# Fitting a nanobody to a RidA family protein

The surface this nanobody covers is built from two helices and the loop and short helical turn that follow the first. It mixes small and hydrophobic side chains with several acidic ones. The target is a RidA family protein from Actinomycetota.

Target sequence: MTTRQTVEAAGEWGPKVGYSRAVRVGQHVHVAGTTSPGEGLEAQTRGALAIALGALAELGGTPEDVVRTRLYLTDVTQWEAAARAHGEIFGEIRPATTLLEVSKLIDADLLVELEVEAILP

Starting nanobody: QVQLQESGGGLVQAGGSLRLSCAASGRTIRVNMMAWFRQTPGKEREFVAAIIMKVGMKLYADSVKGRLTISRGNAKNTVSLQMNVLKPDDTAVYYCAAAILIDGEFNRYWGQGTQVTVSS

Here is the predicted structure of the unmutated complex.
Amino acid sequence: MTTRQTVEAAGEWGPKVGYSRAVRVGQHVHVAGTTSPGEGLEAQTRGALAIALGALAELGGTPEDVVRTRLYLTDVTQWEAAARAHGEIFGEIRPATTLLEVSKLIDADLLVELEVEAILP
Amino acid sequence: QVQLQESGGGLVQAGGSLRLSCAASGRTIRVNMMAWFRQTPGKEREFVAAIIMKVGMKLYADSVKGRLTISRGNAKNTVSLQMNVLKPDDTAVYYCAAAILIDGEFNRYWGQGTQVTVSS
């Protein structure tokens, strides 16, 4: 029997948009697109990873369980800044990672949005 | 051999404070993450806070955000949990956990727990 567990999205938008911060079904955890304020891409990436990994932790996961990350940047020429923040955490874990450019994120001050997927032991 | 040793638990009145500590020891260990979980009788262990040791990134459960603070300790491979404005609902056994790299493999380890009791 597989149960479904969620971490609620912050603010009013979870019920209104119909999304969760994270969802777990069995061993699989999916963390929704996550952003963070911060001065520059590296700080925003680090902050977003903290929020995403916190949600994963609430569902029983750790960074070692992460198998997939996706980073959506507004300026892919700056990719090394995002990669530094990502590498601080995942340098030895080495999940399957996608890094690409998007035309816009929902707030003009945001430089990155990221997703995290994990398979729990 | 890896060992996690918790300390700092005890009895405190509601509104009070406690500081828990945990040290990980063992031969040739690299501690990737240290965390605190808590458990009340009859319930599953629940996440409280974690810190990614290399970079100091702190993770918190929403229920404790703002009241509990996790920090790296002064000694190597140590972590502390500063617990302020304690409520009776915080009464639990607090377990230290760590994700540790040994011989190229990450393993999860647990301490024996320390009791925190918050009286009303």

All structures and outcomes here are computed, and none is measured. Residues are numbered sequentially along each chain, not by an antibody scheme. Each candidate makes one change to the parent, the best design so far.

## F106W

What happens when the binder's F106, in CDR3, becomes a larger aromatic?

Prediction: The change is expected to help, and it is carried forward. Phenylalanine lies against target E64 and E92, while tryptophan keeps only E64. Elsewhere, binder A61 comes to rest on target E58. A small shift in pose may contribute, but the contacts do not clearly explain the gain.

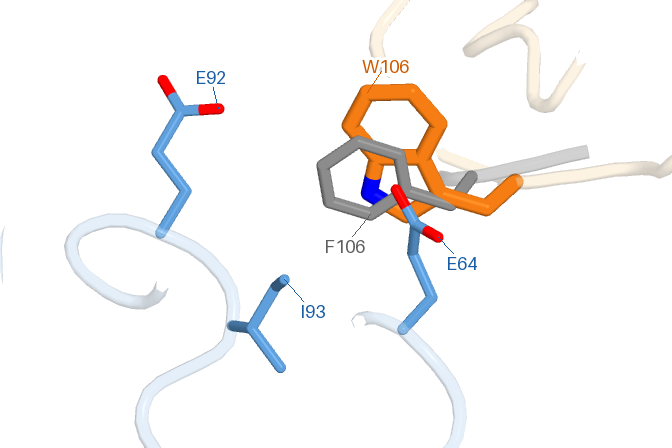
F106W is shown with target E64, E92 and I93, the old side chain in gray, the new one in orange and the target residues in blue. Only one of the repeated predictions is pictured each time, with dashes for its possible hydrogen bonds; the text counts only contacts that most of the models share.

## L59Q

How does glutamine compare with leucine at binder position 59, in CDR2?

Prediction: This candidate ranks far lower, and the complex can no longer be modelled reliably. Leucine sits on target A50 and L53, a nonpolar stretch of helix that probably offers an amide little in return for shedding its water.

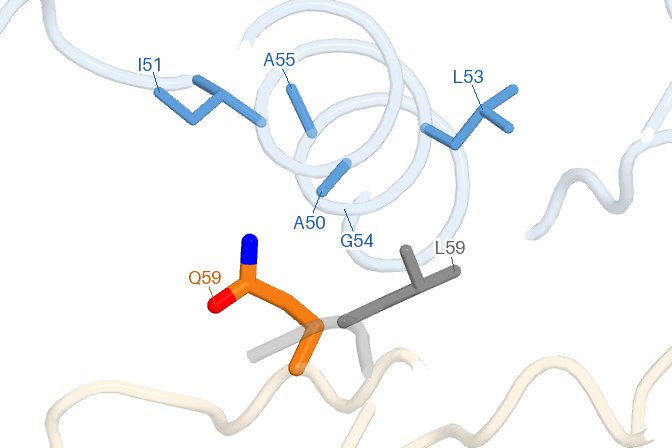
L59Q is shown near target A50, L53 and G54.

## I52R

What does a positive charge do at binder position 52, also in CDR2?

Prediction: The change is predicted to impair binding severely. Isoleucine meets target I89 in a hydrophobic contact, whereas arginine yields no dependable arrangement of the two chains. Despite the acids nearby, this spot seems unsuited to a long, charged side chain.

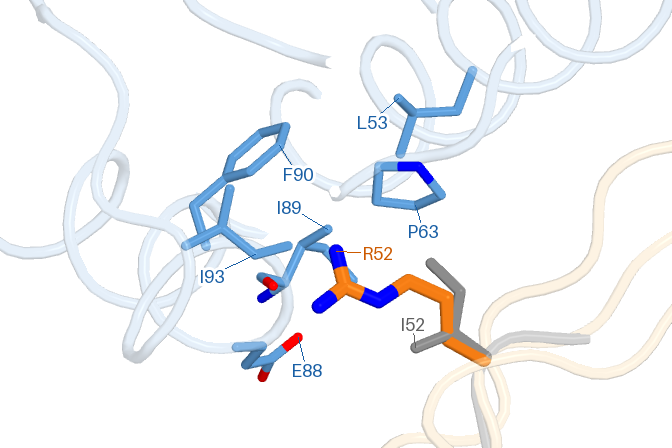
I52R, laid onto the parent's pose, is shown with target P63, E88 and I89.

## M57F

Suppose the binder's M57, in CDR2, trades its flexible chain for a ring. What follows?

Prediction: The predicted effect is strongly negative, and the binder's placement becomes uncertain. Methionine fits among target R46, L49, A50 and I89, where the two helices meet. Phenylalanine is hydrophobic too, so its rigid shape is the likelier problem.

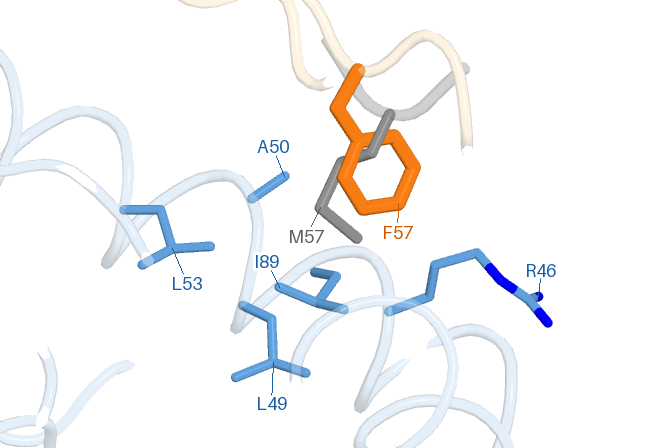
M57F is shown among target R46, L49, A50 and I89.

## R108Y

How does tyrosine fare in place of the binder's R108, in CDR3?

Prediction: It is expected to hurt. Arginine forms a salt bridge with target D65, hydrogen-bonds to T62 and touches P121. Tyrosine only leans on T62, and binder M33 also loses touch with target P63. The missing charge pair plausibly accounts for much of the drop.

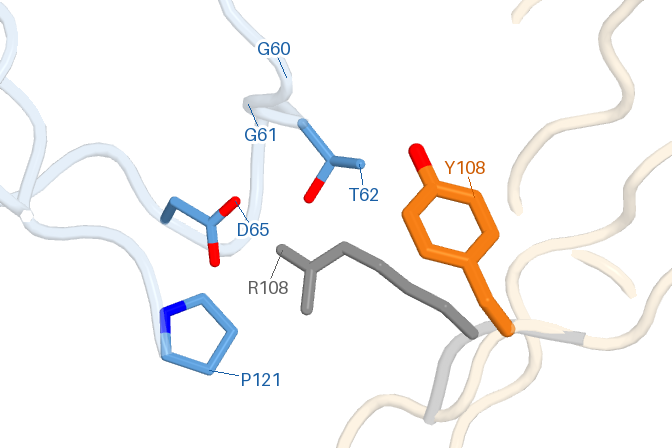
R108Y is shown with target T62, D65 and P121.

## M33Y

What comes of putting tyrosine at binder position 33, in CDR1?

Prediction: The change is predicted to improve binding, so Y33 joins W106 in the parent. Both side chains cover target T62 and P63. The new contacts arise elsewhere, between binder I52 and target P63 and between binder L59 and target G54, suggesting that CDR2 settles more snugly.

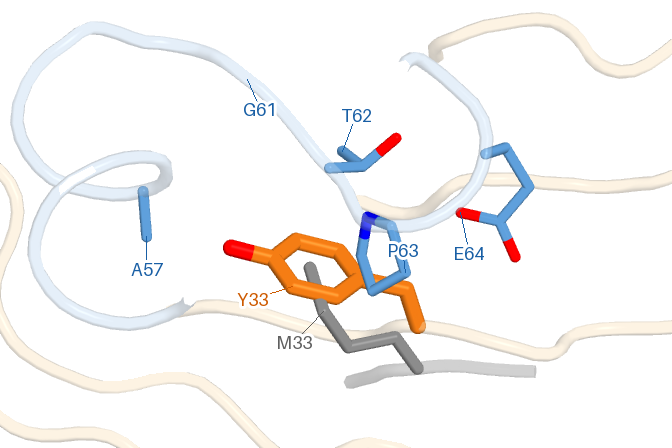
M33Y is shown beside target T62, P63 and E64.

## Y33K

What if the same binder position carries lysine?

Prediction: The candidate ranks much lower. Tyrosine's contact with target T62 and P63 gives way to a model with no trustworthy docking. Although target E64 is close, burying a charge against threonine and proline may cost more than any attraction repays.

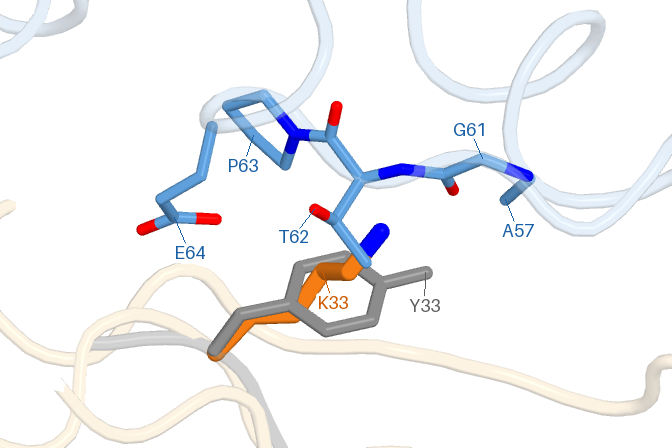
Y33K, laid onto the parent's pose, is shown with target T62, P63 and E64.

## M57F with Y33 present

How does phenylalanine at binder position 57 behave now that the parent contains Y33?

Prediction: The predicted effect is again strongly negative. Methionine here contacts target R46, A50 and I89, and the ring leaves the binding mode unresolved. The same result in two parents supports a local problem of shape.

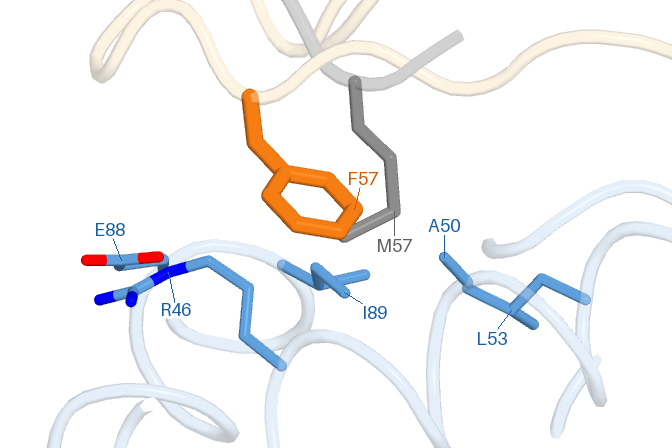
M57F is shown with target R46, A50 and I89.

## N32Y

What is the effect of enlarging the binder's N32, in CDR1, to tyrosine?

Prediction: This candidate ranks lower. Asparagine hydrogen-bonds to target E64. Tyrosine gives that up to lie against target P63 and I93 and hydrogen-bond to the backbone of I89, while binder R108 gains a hydrogen bond to target T62. These additions apparently do not make up for the bond to E64.

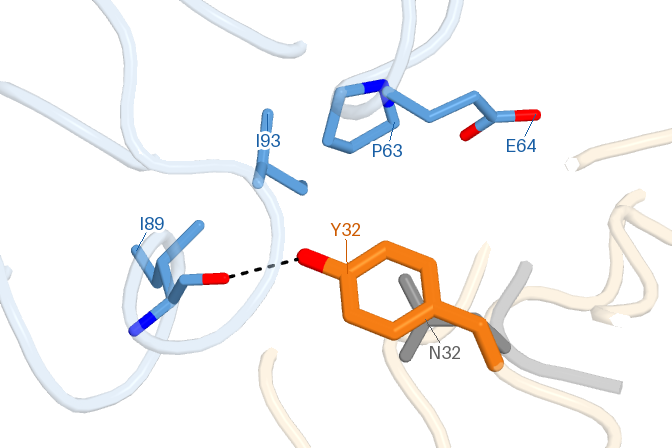
N32Y is shown with target P63, E64, I89 and I93.

## L59D

How does an acid fare at binder position 59?

Prediction: It is expected to hurt badly, with no credible complex emerging. Leucine in this parent covers target A50, L53 and G54, which offer a carboxylate no charged partner. Together with L59Q, this points to a need for a nonpolar side chain.

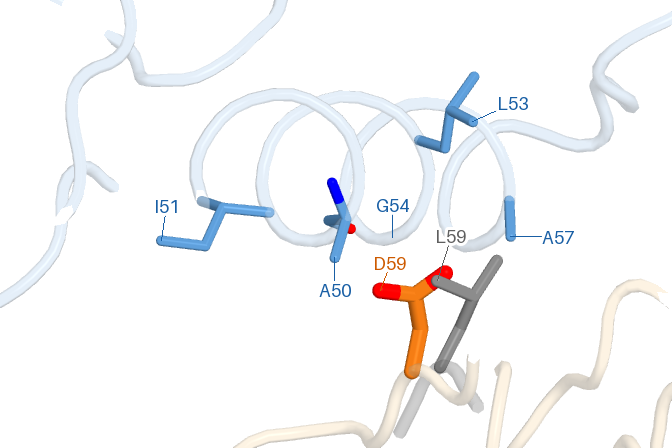
L59D is shown near target A50, L53 and G54.

## A99L

What happens when the binder's A99, in CDR3, grows to leucine?

Prediction: The change is predicted to impair binding sharply. Alanine only grazes target E64, and with leucine the pose becomes unreliable. A light contact need not mean spare room: the added bulk may crowd the glutamate or the binder's own loops.

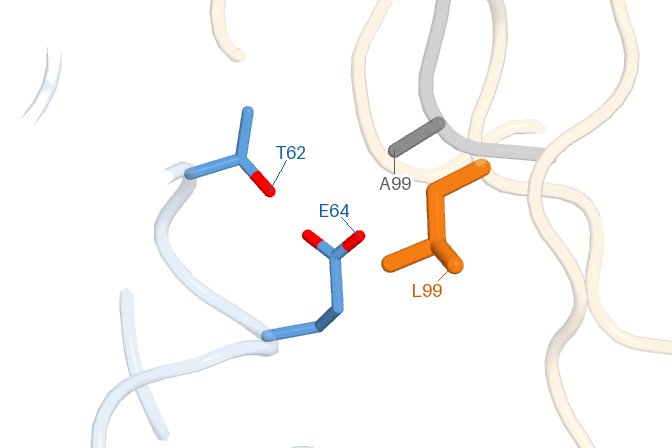
A99L is shown next to target T62 and E64.

## R108S

What does a small polar side chain do at binder position 108?

Prediction: The predicted effect is large and negative. Arginine in this parent pairs with target D65 and hydrogen-bonds to the backbone of G60. Serine makes no lasting contact with the target, presumably because it lacks both the charge and the reach that arginine has.

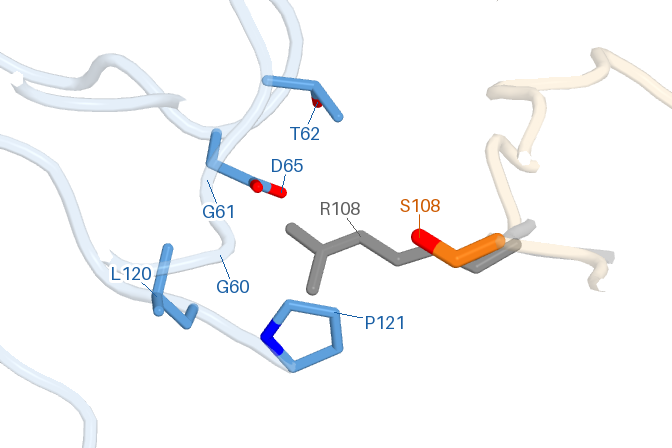
R108S is shown with target G60, T62 and D65.

## Y33I

How does isoleucine compare with tyrosine at binder position 33?

Prediction: It ranks far lower. Isoleucine keeps target P63 but loses T62. Binder N32 also lets go of target E64, binder L59 of target G54, and binder R108 of the target's G60 backbone. In exchange, binder W106 meets target E92 and I93, and binder D62 gains a backbone hydrogen bond with target E58. The whole interface seems to shift into a poorer fit.

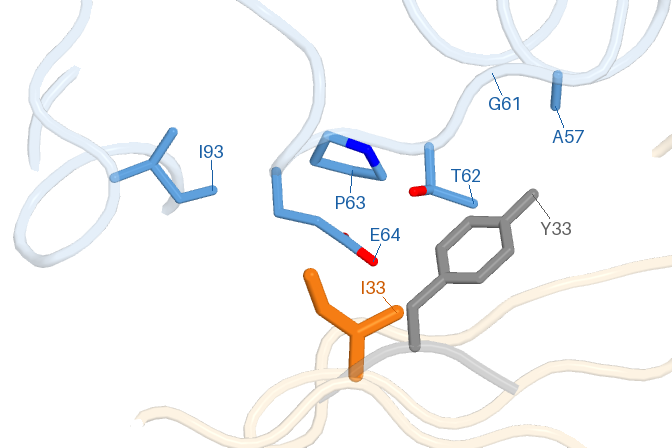
Y33I is shown with target T62, P63 and E64.

## R30K

What follows from exchanging one base for another at binder position 30, in CDR1?

Prediction: The predicted effect is about neutral, and the parent keeps R30. Arginine and lysine each form a salt bridge with target E92, so either source of positive charge appears to serve.

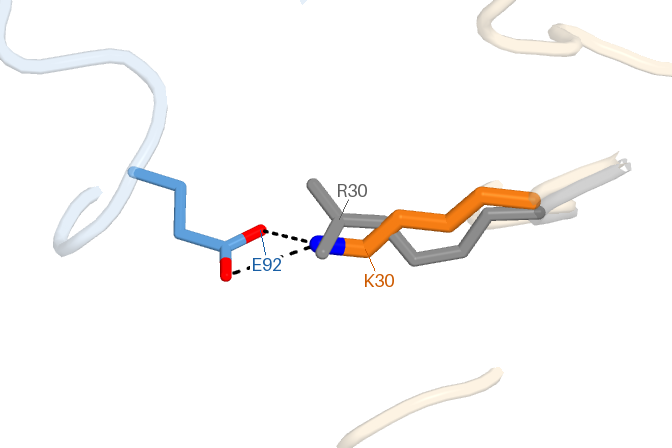
R30K is shown with target E92.

## Y33T

How does threonine fare at binder position 33?

Prediction: The change is predicted to improve binding, and it is kept. Like tyrosine, threonine rests on target T62 and P63, but it adds hydrogen bonding to E64, including through backbone. Isoleucine is similarly branched and lacks the hydroxyl, so the benefit probably comes from a compact polar group that preserves the packing.

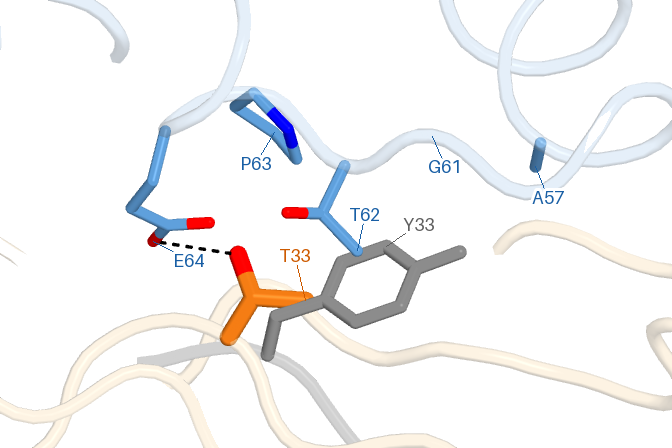
Y33T is shown with target T62, P63 and E64.

## The resulting design

The best design is M33T/F106W, with position 33 reached by way of tyrosine. It ranks far higher than the start, and its interface is modelled with confidence.

Final nanobody: QVQLQESGGGLVQAGGSLRLSCAASGRTIRVNTMAWFRQTPGKEREFVAAIIMKVGMKLYADSVKGRLTISRGNAKNTVSLQMNVLKPDDTAVYYCAAAILIDGEWNRYWGQGTQVTVSS

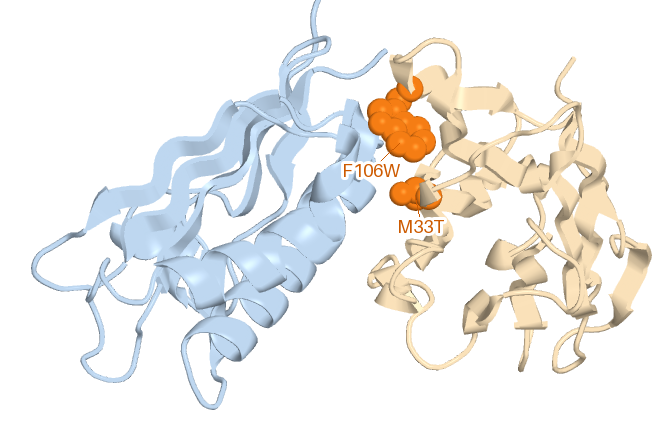
The final complex is shown with the target in pale blue, the binder in pale orange and the side chains that differ from the start as orange spheres.

## What this target wants from a binder

On the helices, the predictions favor hydrophobic CDR2 side chains: binder I52 against target P63 and I89, flexible M57 against A50 and I89, and L59 against L53 and G54. Binder F37, F47 and V55 extend the covered surface, though their roles are untested.

Around target E64, they favor hydrogen bonding from binder N32 and T33, with T33 also covering target T62 and P63. Binder position 99 does better as alanine than as leucine. At binder position 106 they prefer tryptophan, which in the final model lies on target E64 and hydrogen-bonds to the backbone of E92.

At the edges, they favor positive charges that reach the target's acids: binder R108 for D65, and arginine or lysine at binder position 30 for E92.

They argue against arginine at binder position 52, polar or acidic residues at 59, a rigid ring at 57, added bulk at 32 or 99, lysine or isoleucine at 33, and removing the charge at 108.